# Substitutions in an antibody against a DUF86 protein

An arginine on one helix of the target, a DUF86 domain-containing protein from a Planctomycetota bacterium, lies between acidic groups from both chains of an antibody Fv. Every structure and binding outcome here is computed, not measured.

Target: MNRALLAQKLAQIATCLEEMEPLLGTRLAEFRSTPGHFRLAERDVQLTVDSAVDVNNHLILEAGRQPPETYFDTFLALAQLGALSQALARKLARTTGLRNRIVHEYETVDLGVLHGALREFVRGYRQYIRAVRRRVGI

Starting antibody: VH: QVHLQQSGAELMKPGASVKISCKATGYTFTNSLMEWVKQRPGHGLEWLGEISHGSGFTHYNEKFKGKATFTTDTSSNTAYMQLSSLTSEDSAVYYCSRHDNDYGTQYWGQGTSVTVSS VL: DIVMTQATPSIPVTPGESVSISCRSNKSIPPSVFGIDLYWFLQRPGQSPRLLIFRISSRASGVPDRFSGSGSGTAFTLRISRVEAADVGIYFCLQDFDEPKTFGAGTKLELK

Predicted complex (target, then binder):
Amino acid sequence: MNRALLAQKLAQIATCLEEMEPLLGTRLAEFRSTPGHFRLAERDVQLTVDSAVDVNNHLILEAGRQPPETYFDTFLALAQLGALSQALARKLARTTGLRNRIVHEYETVDLGVLHGALREFVRGYRQYIRAVRRRVGI
Amino acid sequence: QVHLQQSGAELMKPGASVKISCKATGYTFTNSLMEWVKQRPGHGLEWLGEISHGSGFTHYNEKFKGKATFTTDTSSNTAYMQLSSLTSEDSAVYYCSRHDNDYGTQYWGQGTSVTVSS
Amino acid sequence: DIVMTQATPSIPVTPGESVSISCRSNKSIPPSVFGIDLYWFLQRPGQSPRLLIFRISSRASGVPDRFSGSGSGTAFTLRISRVEAADVGIYFCLQDFDEPKTFGAGTKLELK
């Protein structure tokens, strides 16, 4: 178990969540019209999901299992290992769909969906950080 | 073109077990969850739970824990549901469903009728 | 469990009419990560269910714009404008916010 690497990844997620916190109070109209807002949200959503998948893969390998082929399934695998509750894992797995839309040029993310998702995204990944820290003892 | 083909109707005795299949063909989904749904006349639709073939994840409706068991065979892209200790209350049509509700797409099998008679 | 109630079991219609189908929950259904997880399905006679509306108001692929959804909290509505003969069948709602997922009992749309 590389506890220092896991702590570093969780700290990176925490930083992304802190950067998104001011955006939770913005109106949709302001968010749509402010590239600094929605570009920050897109970046931090992508970095949060990617960093969480890195943590997921590390924990799956440490349990002697092969990581699944999709980001979505890495969250479900953590529930199978008991690192996340089933409900939390399923909710966080859905965030990989949002991340995929942000990354792919010919798919667009609806800024209304992105804006509306931020509060539960931030709440869910704070729960993720707590669950992983508890599991690992960091 | 995604298609879910379920196994045929089953006539069963009380106390027996039955295993029904759901074979997926066509386009691969971005997620791997397969759901199972029970439909009885007059009782509507009941969600039984879901399984991920990629992770081994299973998630059961608590009401059906111990009654239903989900498995997959990844080499044949087939999901299975076993019902144990059958009673007349298990007589229903059972559907498999594969969905990506975040993107508004969903696929259902044709249904498998299970009849439990004394 | 969240109980989904469709108080009207059957609605007779004439083609060309507009109709609304109601679904109520016994608990508020707040937004999840991607909005309110409230869905509408149509099951035509002898067929499997088909997704019509996802997350309250978004139409699934291939669903005509005469189908629309609305609602929040505990009260949700599917509206069908200019009903066609092909729209007959059983309509039911589903919540996927809290475990287990639960369906309404259905509202049958019938030709007069």
């Amino acid at each position: 178990m590389n506890r220092a690497l896991l702590a570093q990844k969780l700290a990176q997620i925490a930083t992304c969540l802190e950067e998104m916190e001011p955006l939770l109070g913005t109106r949709l109209a302001e968010f749509r019209s402010t590239p600094g807002h929605f570009r920050l949200a897109e970046r931090d959503v992508q970095l949060t999901v990617d960093s969480a998948v890195d943590v997921n893969n590390h924990l799956i390998l440490e349990a002697g299992r092969q990581p699944p082929e999709t980001y979505f399934d890495t969250f479900l695998a953590l529930a199978q290992l008991g690192a996340l509750s089933q409900a939390l894992a399923r909710k966080l797995a859905r965030t990989t769909g949002l991340r995929n839309r942000i990354v792919h040029e010919y798919e667009t993310v609806d800024l209304g969906v992105l804006h509306g998702a931020l509060r539960e995204f931030v709440r869910g990944y704070r729960q993720y950080i707590r669950a992983v820290r508890r599991r690992v003892g960091i | 073109q995604v298609h879910l083909q379920q196994s045929g109707a089953e006539l069963m005795k009380p106390g027996a077990s039955v295993k029904i299949s759901c074979k997926a063909t066509g386009y691969t989904f971005t997620n791997s969850l397969m759901e199972w749904v029970k439909q009885r006349p007059g009782h509507g639709l009941e969600w039984l739970g879901e399984i991920s073939h990629g992770s081994g994840f299973t998630h059961y409706n608590e009401k059906f824990k111990g009654k239903a068991t989900f498995t997959t065979d990844t080499s044949s892209n087939t999901a299975y549901m076993q019902l144990s200790s059958l009673t007349s209350e298990d007589s229903a049509v059972y559907y498999c469903s594969r969905h990506d509700n975040d993107y508004g797409t969903q696929y259902w099998g044709q249904g498998t009728s299970v009849t439990v008679s004394s | 469990d969240i109980v989904m109630t469709q108080a009207t079991p059957s609605i007779p219609v004439t083609p060309g009419e507009s109709v609304s189908i109601s679904c109520r929950s016994n608990k508020s259904i707040p937004p999840s990560v991607f909005g309110i997880d409230l869905y509408w399905f149509l099951q035509r006679p002898g067929q499997s269910p088909r997704l019509l509306i996802f997350r309250i108001s978004s139409r699934a692929s291939g669903v005509p714009d005469r189908f629309s959804g609305s609602g929040s909290g505990t009260a949700f509505t599917l509206r069908i404008s200019r009903v066609e003969a092909a729209d007959v069948g059983i309509y039911f709602c589903l919540q996927d916010f809290d475990e287990p997922k639960t369906f309404g009992a259905g509202t049958k749309l019938e030709l007069k």

That arginine is Arg94. Numbering is sequential along each chain. Antibody residues are marked heavy or light; all others are the target's. Each variant is compared with the template, the best design so far.

## Heavy leucine 33 to glutamine, light aspartate 37 to glutamate

Problem: Predicted weaker or stronger: the binder with both substitutions?

Solution: Weaker. In CDR-H1, heavy Gln33 keeps leucine's contact with Phe72 but loses Leu76, while light Glu37 preserves the Arg94 salt bridge. A polar amide may suit this hydrophobic patch poorly, though neither substitution is isolated.

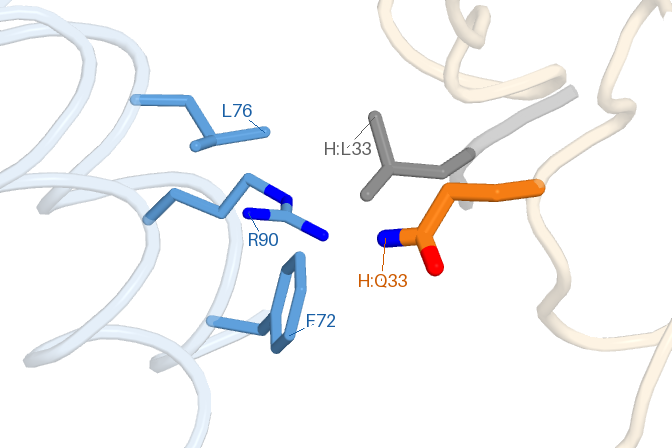
Heavy leucine 33 (gray) to glutamine (orange), with target Phe72, Leu76 and Arg90 (blue). Dashes in these pictures mark polar contacts in a single prediction; the text follows the consensus of the predictions, so the two can differ.

## Heavy serine 32 to phenylalanine

Problem: Would this variant be a stronger or weaker candidate?

Solution: Much weaker, it seems, with no reliable placement. This CDR-H1 serine hydrogen-bonds to Asp73, which a phenyl ring cannot do.

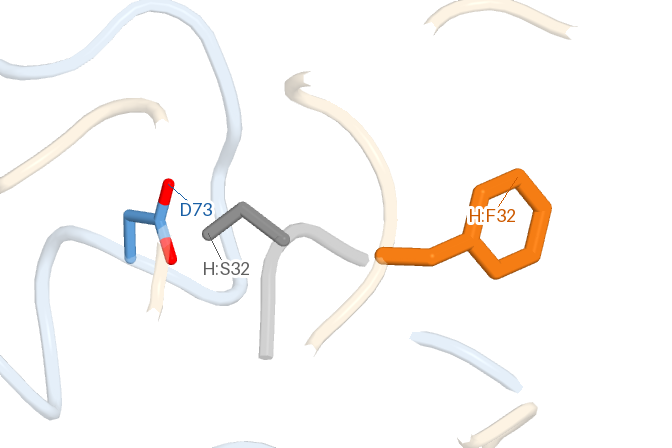
Heavy serine 32 to phenylalanine, with Asp73.

## Heavy threonine 58 to glycine, light lysine 101 to arginine

Problem: Does this pair help or hurt predicted binding?

Solution: It hurts badly, leaving the pose uncertain. Glycine may loosen the CDR-H2 backbone that bonds to Gln86, while light Arg101 retains an unfavorable positive charge near Arg90. Either could be responsible.

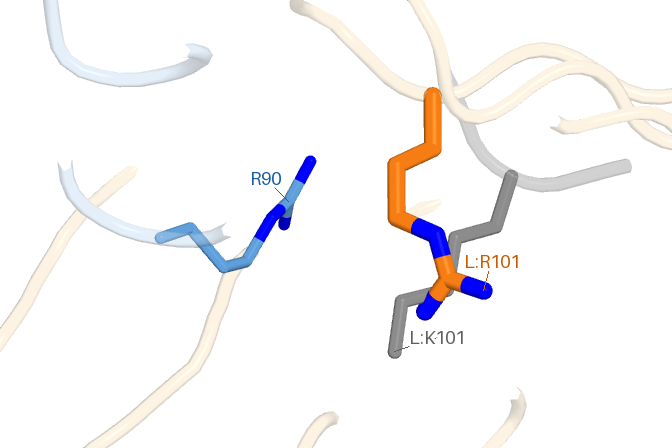
Light lysine 101 to arginine, with Arg90.

## Light aspartate 37 to tyrosine

Problem: Predicted weaker or stronger: the binder with light Tyr37?

Solution: Much weaker, and no dependable complex emerges. A bulky, neutral ring in CDR-L1 presumably cannot replace the salt bridge to Arg94.

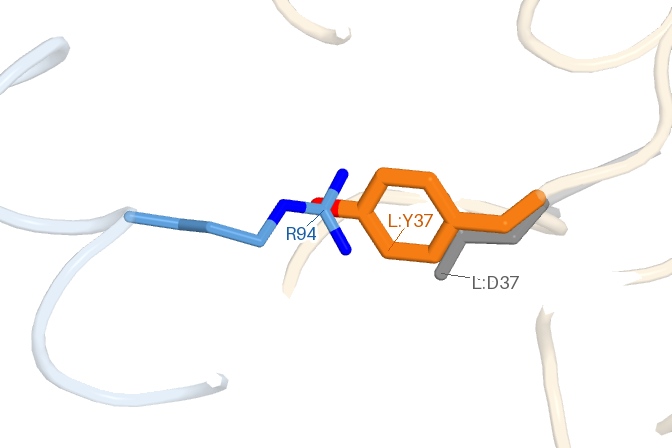
Light aspartate 37 to tyrosine, overlaid on the template pose, with Arg94.

## Light valine 33 to arginine, light aspartate 37 to glutamate

Problem: Would this variant be a stronger or weaker candidate?

Solution: Much weaker, it seems, without a settled pose. Light Val33 in CDR-L1 rests against Thr95. Light Glu37 bridged to Arg94 earlier, so suspicion falls on adding a long cation near a basic helix.

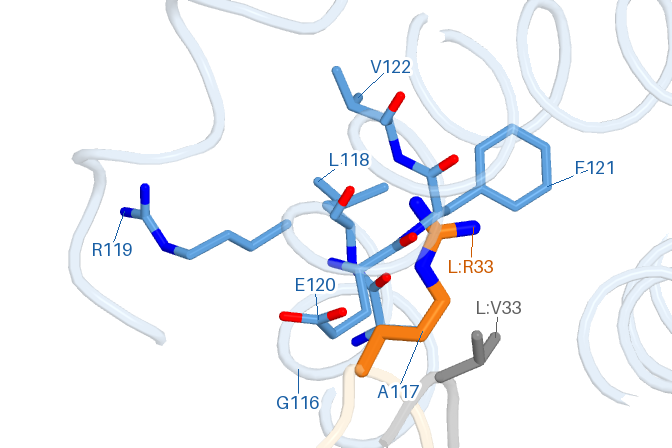
Light valine 33 to arginine, overlaid on the template pose, with Gly116 through Val122.

## Heavy histidine 53 to phenylalanine, light glutamate 99 to leucine

Problem: Does this pair help or hurt predicted binding?

Solution: It helps greatly, and both substitutions enter the template. In CDR-L3, light Glu99 only grazes Ala87, whereas leucine lies against Arg90, plausibly along its hydrocarbon stem. Light Ser32 gains a hydrogen bond to Arg94. Heavy position 53 makes no lasting contact either way, but may contribute indirectly.

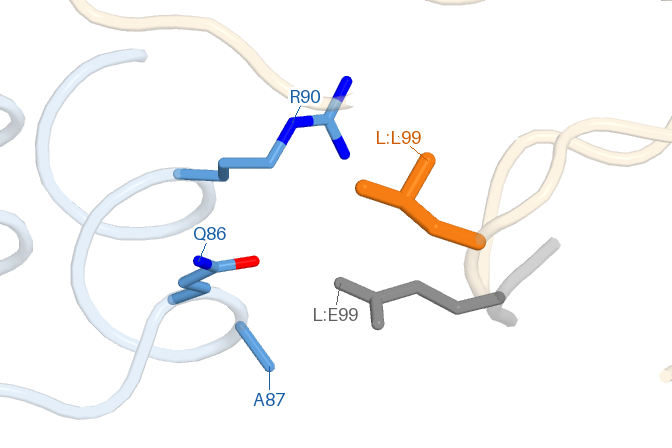
Light glutamate 99 to leucine, with Gln86, Ala87 and Arg90.

## Heavy glycine 54 to proline, heavy glycine 56 to tryptophan

Problem: Predicted weaker or stronger: the binder with both substitutions?

Solution: Weaker. Heavy Trp56 reaches from CDR-H2 to Arg65, Gln66, Pro68 and Ala77. However, proline has no backbone NH, and heavy positions 54 and 52 both lose hydrogen bonds to Asp73. The added surface apparently fails to compensate.

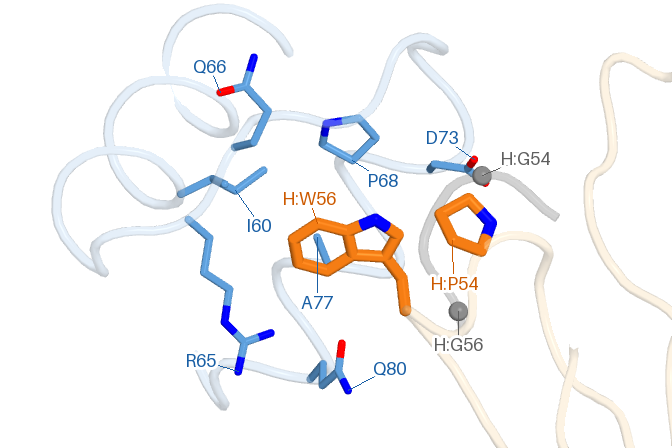
Heavy glycines 54 to proline and 56 to tryptophan, with Pro68, Asp73 and Ala77.

## Heavy serine 32 to lysine, heavy tyrosine 103 to isoleucine

Problem: Would this variant be a stronger or weaker candidate?

Solution: Weaker, it seems. Heavy Lys32 trades the Asp73 hydrogen bond for a salt bridge to Glu69. In CDR-H3, heavy Ile103 loses tyrosine's bond to the Leu98 backbone and only brushes Arg101. Either loss could matter.

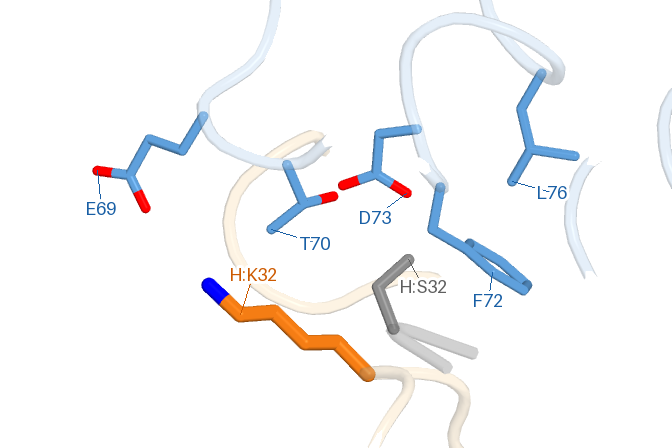
Heavy serine 32 to lysine, with Glu69, Thr70 and Asp73.

## Light isoleucine 56 to alanine

Problem: Does this substitution help or hurt predicted binding?

Solution: It hurts. Neither CDR-L2 side chain steadily touches the target, so direct contacts offer no explanation. Isoleucine may support neighboring loops.

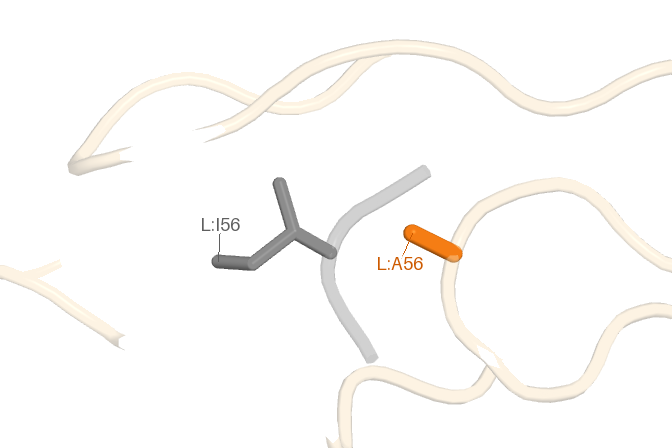
Light isoleucine 56 to alanine, with no target residue nearby.

## Heavy aspartate 102 to glutamine

Problem: Predicted weaker or stronger: the binder with heavy Gln102?

Solution: Weaker. The neutral amide forfeits CDR-H3's salt bridge to Arg94, and light Ser32 also lets go. Light Asp96 picks up Arg94, but apparently cannot make up the difference.

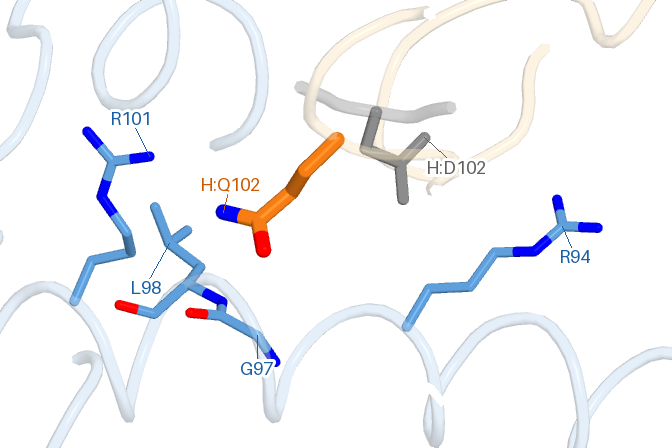
Heavy aspartate 102 to glutamine, with Arg94, Gly97 and Arg101.

## Heavy leucine 33 to isoleucine, heavy aspartate 100 to tyrosine

Problem: Would this variant be a stronger or weaker candidate?

Solution: Weaker, it seems. Heavy Ile33 keeps Phe72 but, like glutamine, misses Leu76, suggesting that shape matters as well as hydrophobicity. Heavy Tyr100 also gives up the template's salt bridge to Arg101, so the cause is ambiguous.

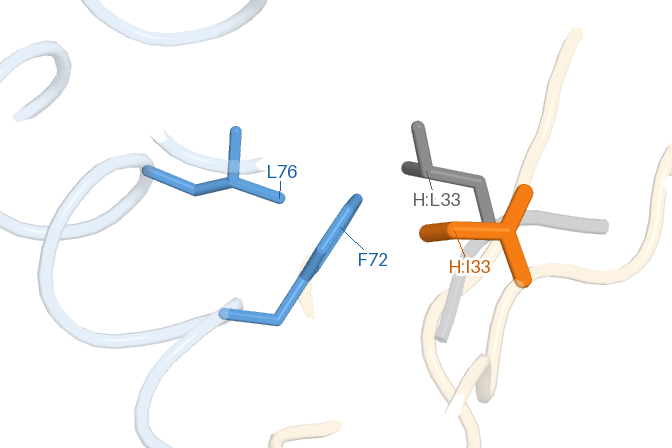
Heavy leucine 33 to isoleucine, with Phe72 and Leu76.

## Heavy tyrosine 103 to threonine, light valine 33 to asparagine

Problem: Does this pair help or hurt predicted binding?

Solution: It hurts. Heavy Thr103, probably too short, leaves Leu98 and Arg101. Light Asn33 bonds to the Arg94 backbone, but the antibody shifts, breaking links from heavy Asp102 to Arg94 and heavy Ser52 to Asp73.

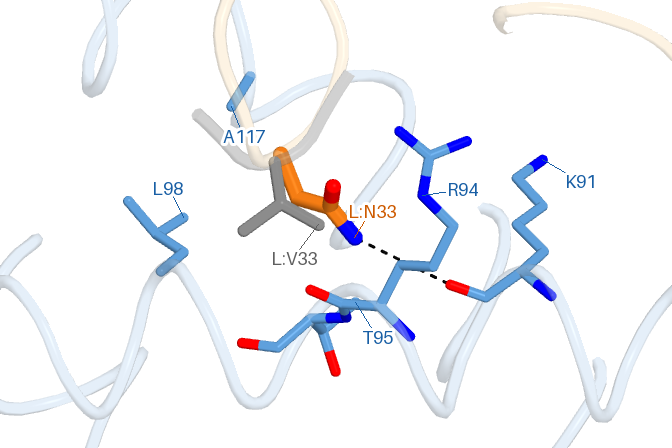
Light valine 33 to asparagine, with the template overlaid on the variant's pose near Arg94 and Thr95.

## Heavy glycine 54 to serine

Problem: Predicted weaker or stronger: the binder with heavy Ser54?

Solution: Neither, and the template stays. Serine replaces glycine's backbone bond to Asp73 with a hydrogen bond of its own, apparently an even exchange.

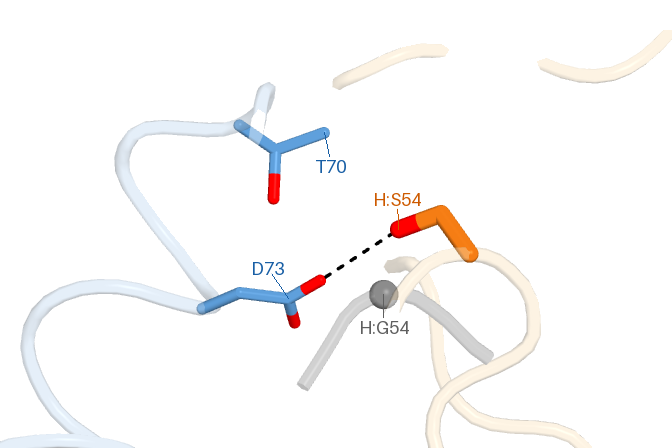
Heavy glycine 54 to serine, with Thr70 and Asp73.

## Heavy threonine 30 to tryptophan

Problem: Would this variant be a stronger or weaker candidate?

Solution: Neither; it seems equivalent and is not adopted. The CDR-H1 tryptophan keeps Gly97 and adds Phe72, so bulk appears tolerated without benefit.

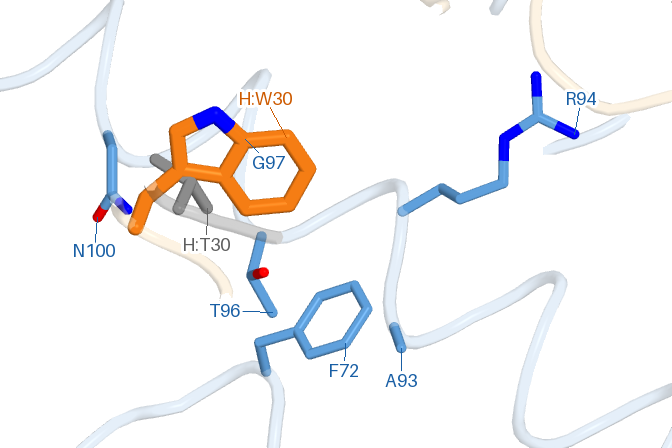
Heavy threonine 30 to tryptophan, with Phe72 and Gly97.

## Light valine 33 to tyrosine, light leucine 99 to aspartate

Problem: Does this pair help or hurt predicted binding?

Solution: It hurts badly. Light Tyr33 leaves Lys91 and Thr95 for Gly116, Ala117 and Glu120. Light Asp99, despite its complementary charge, hardly meets Arg90. The pose moves and CDR-H3 loses its salt bridges to Arg94 and Arg101.

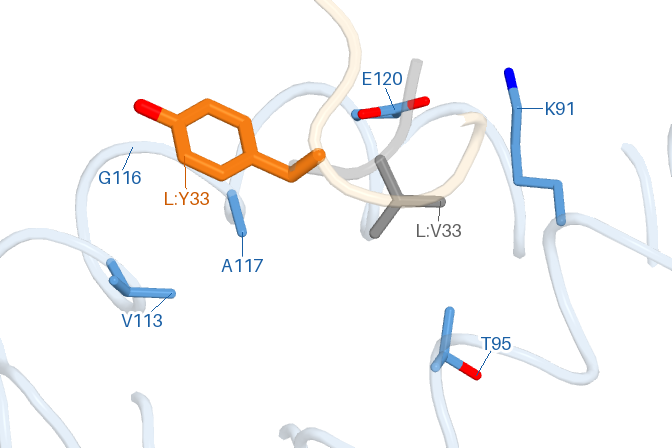
Light valine 33 to tyrosine, with Lys91, Thr95, Ala117 and Glu120.

## Heavy glycine 56 to threonine

Problem: Predicted weaker or stronger: the binder with heavy Thr56?

Solution: Weaker. Glycine skims Gln80, while threonine finds no steady partner. As in the heavy Trp56 variant, heavy Ser52 releases Asp73, suggesting that CDR-H2 relies on glycine's backbone freedom here.

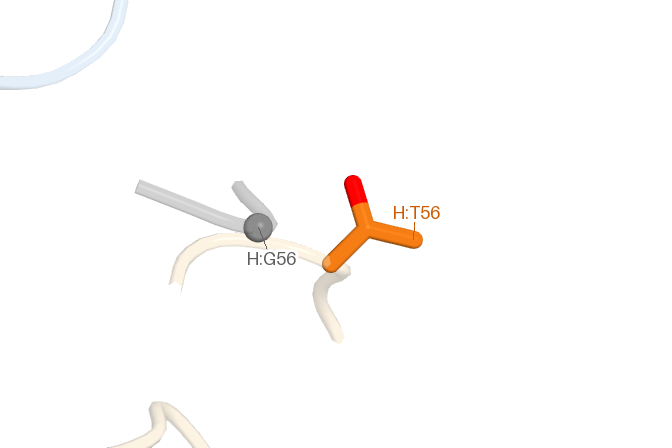
Heavy glycine 56 to threonine, with no target residue nearby.

## Heavy phenylalanine 57 to tyrosine

Problem: Would this variant be a stronger or weaker candidate?

Solution: Stronger, it seems, and it becomes the template. The CDR-H2 ring keeps Leu76 and trades Gln80 for Gln86, while the heavy Gly56 backbone bonds to Gln80. A hydroxyl may suit this polar rim. The heavy Asp100 bridge to Arg101 disappears, so it appears dispensable.

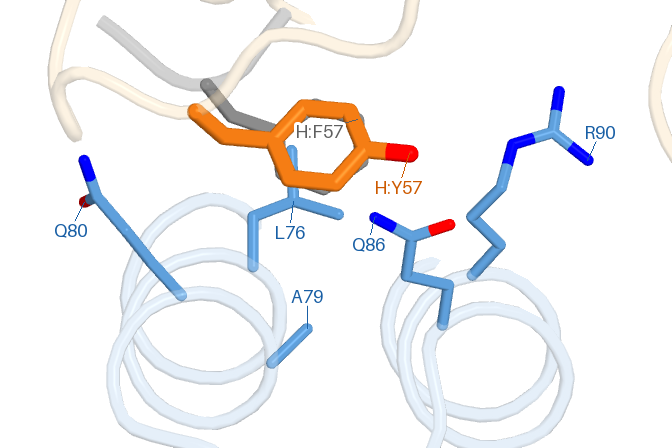
Heavy phenylalanine 57 to tyrosine, with Leu76, Gln80 and Gln86.

## What this target wants

The best design carries heavy Phe53, heavy Tyr57 and light Leu99. It is predicted to bind far better than the starting antibody, through a confidently modelled interface.

Final antibody: VH: QVHLQQSGAELMKPGASVKISCKATGYTFTNSLMEWVKQRPGHGLEWLGEISFGSGYTHYNEKFKGKATFTTDTSSNTAYMQLSSLTSEDSAVYYCSRHDNDYGTQYWGQGTSVTVSS VL: DIVMTQATPSIPVTPGESVSISCRSNKSIPPSVFGIDLYWFLQRPGQSPRLLIFRISSRASGVPDRFSGSGSGTAFTLRISRVEAADVGIYFCLQDFDLPKTFGAGTKLELK

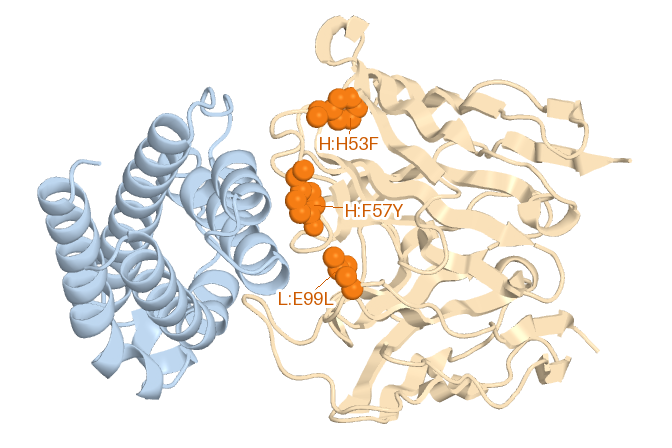
The final complex, with the target pale blue, the antibody pale orange and substituted side chains as orange spheres.

The predictions favor aspartates at light 37 and heavy 102 for Arg94. At Arg90, they favor hydrophobic light Leu99 alongside acidic heavy Glu50 and light Asp96. Asp73 suits small hydrogen-bond donors, such as heavy Ser32 and Ser52. Heavy Leu33 and Tyr57 cover the Phe72 and Leu76 patch, while the aromatic heavy Tyr103 and light Phe34 meet Leu98.

They disfavor bulk at heavy 32, replacing heavy Gly56, trimming light Ile56 and removing charges around Arg94. Less certainly, since only paired substitutions test them, heavy Leu33, heavy Tyr103 and light Val33 are best retained. New contacts do not appear to pay when established ones are lost.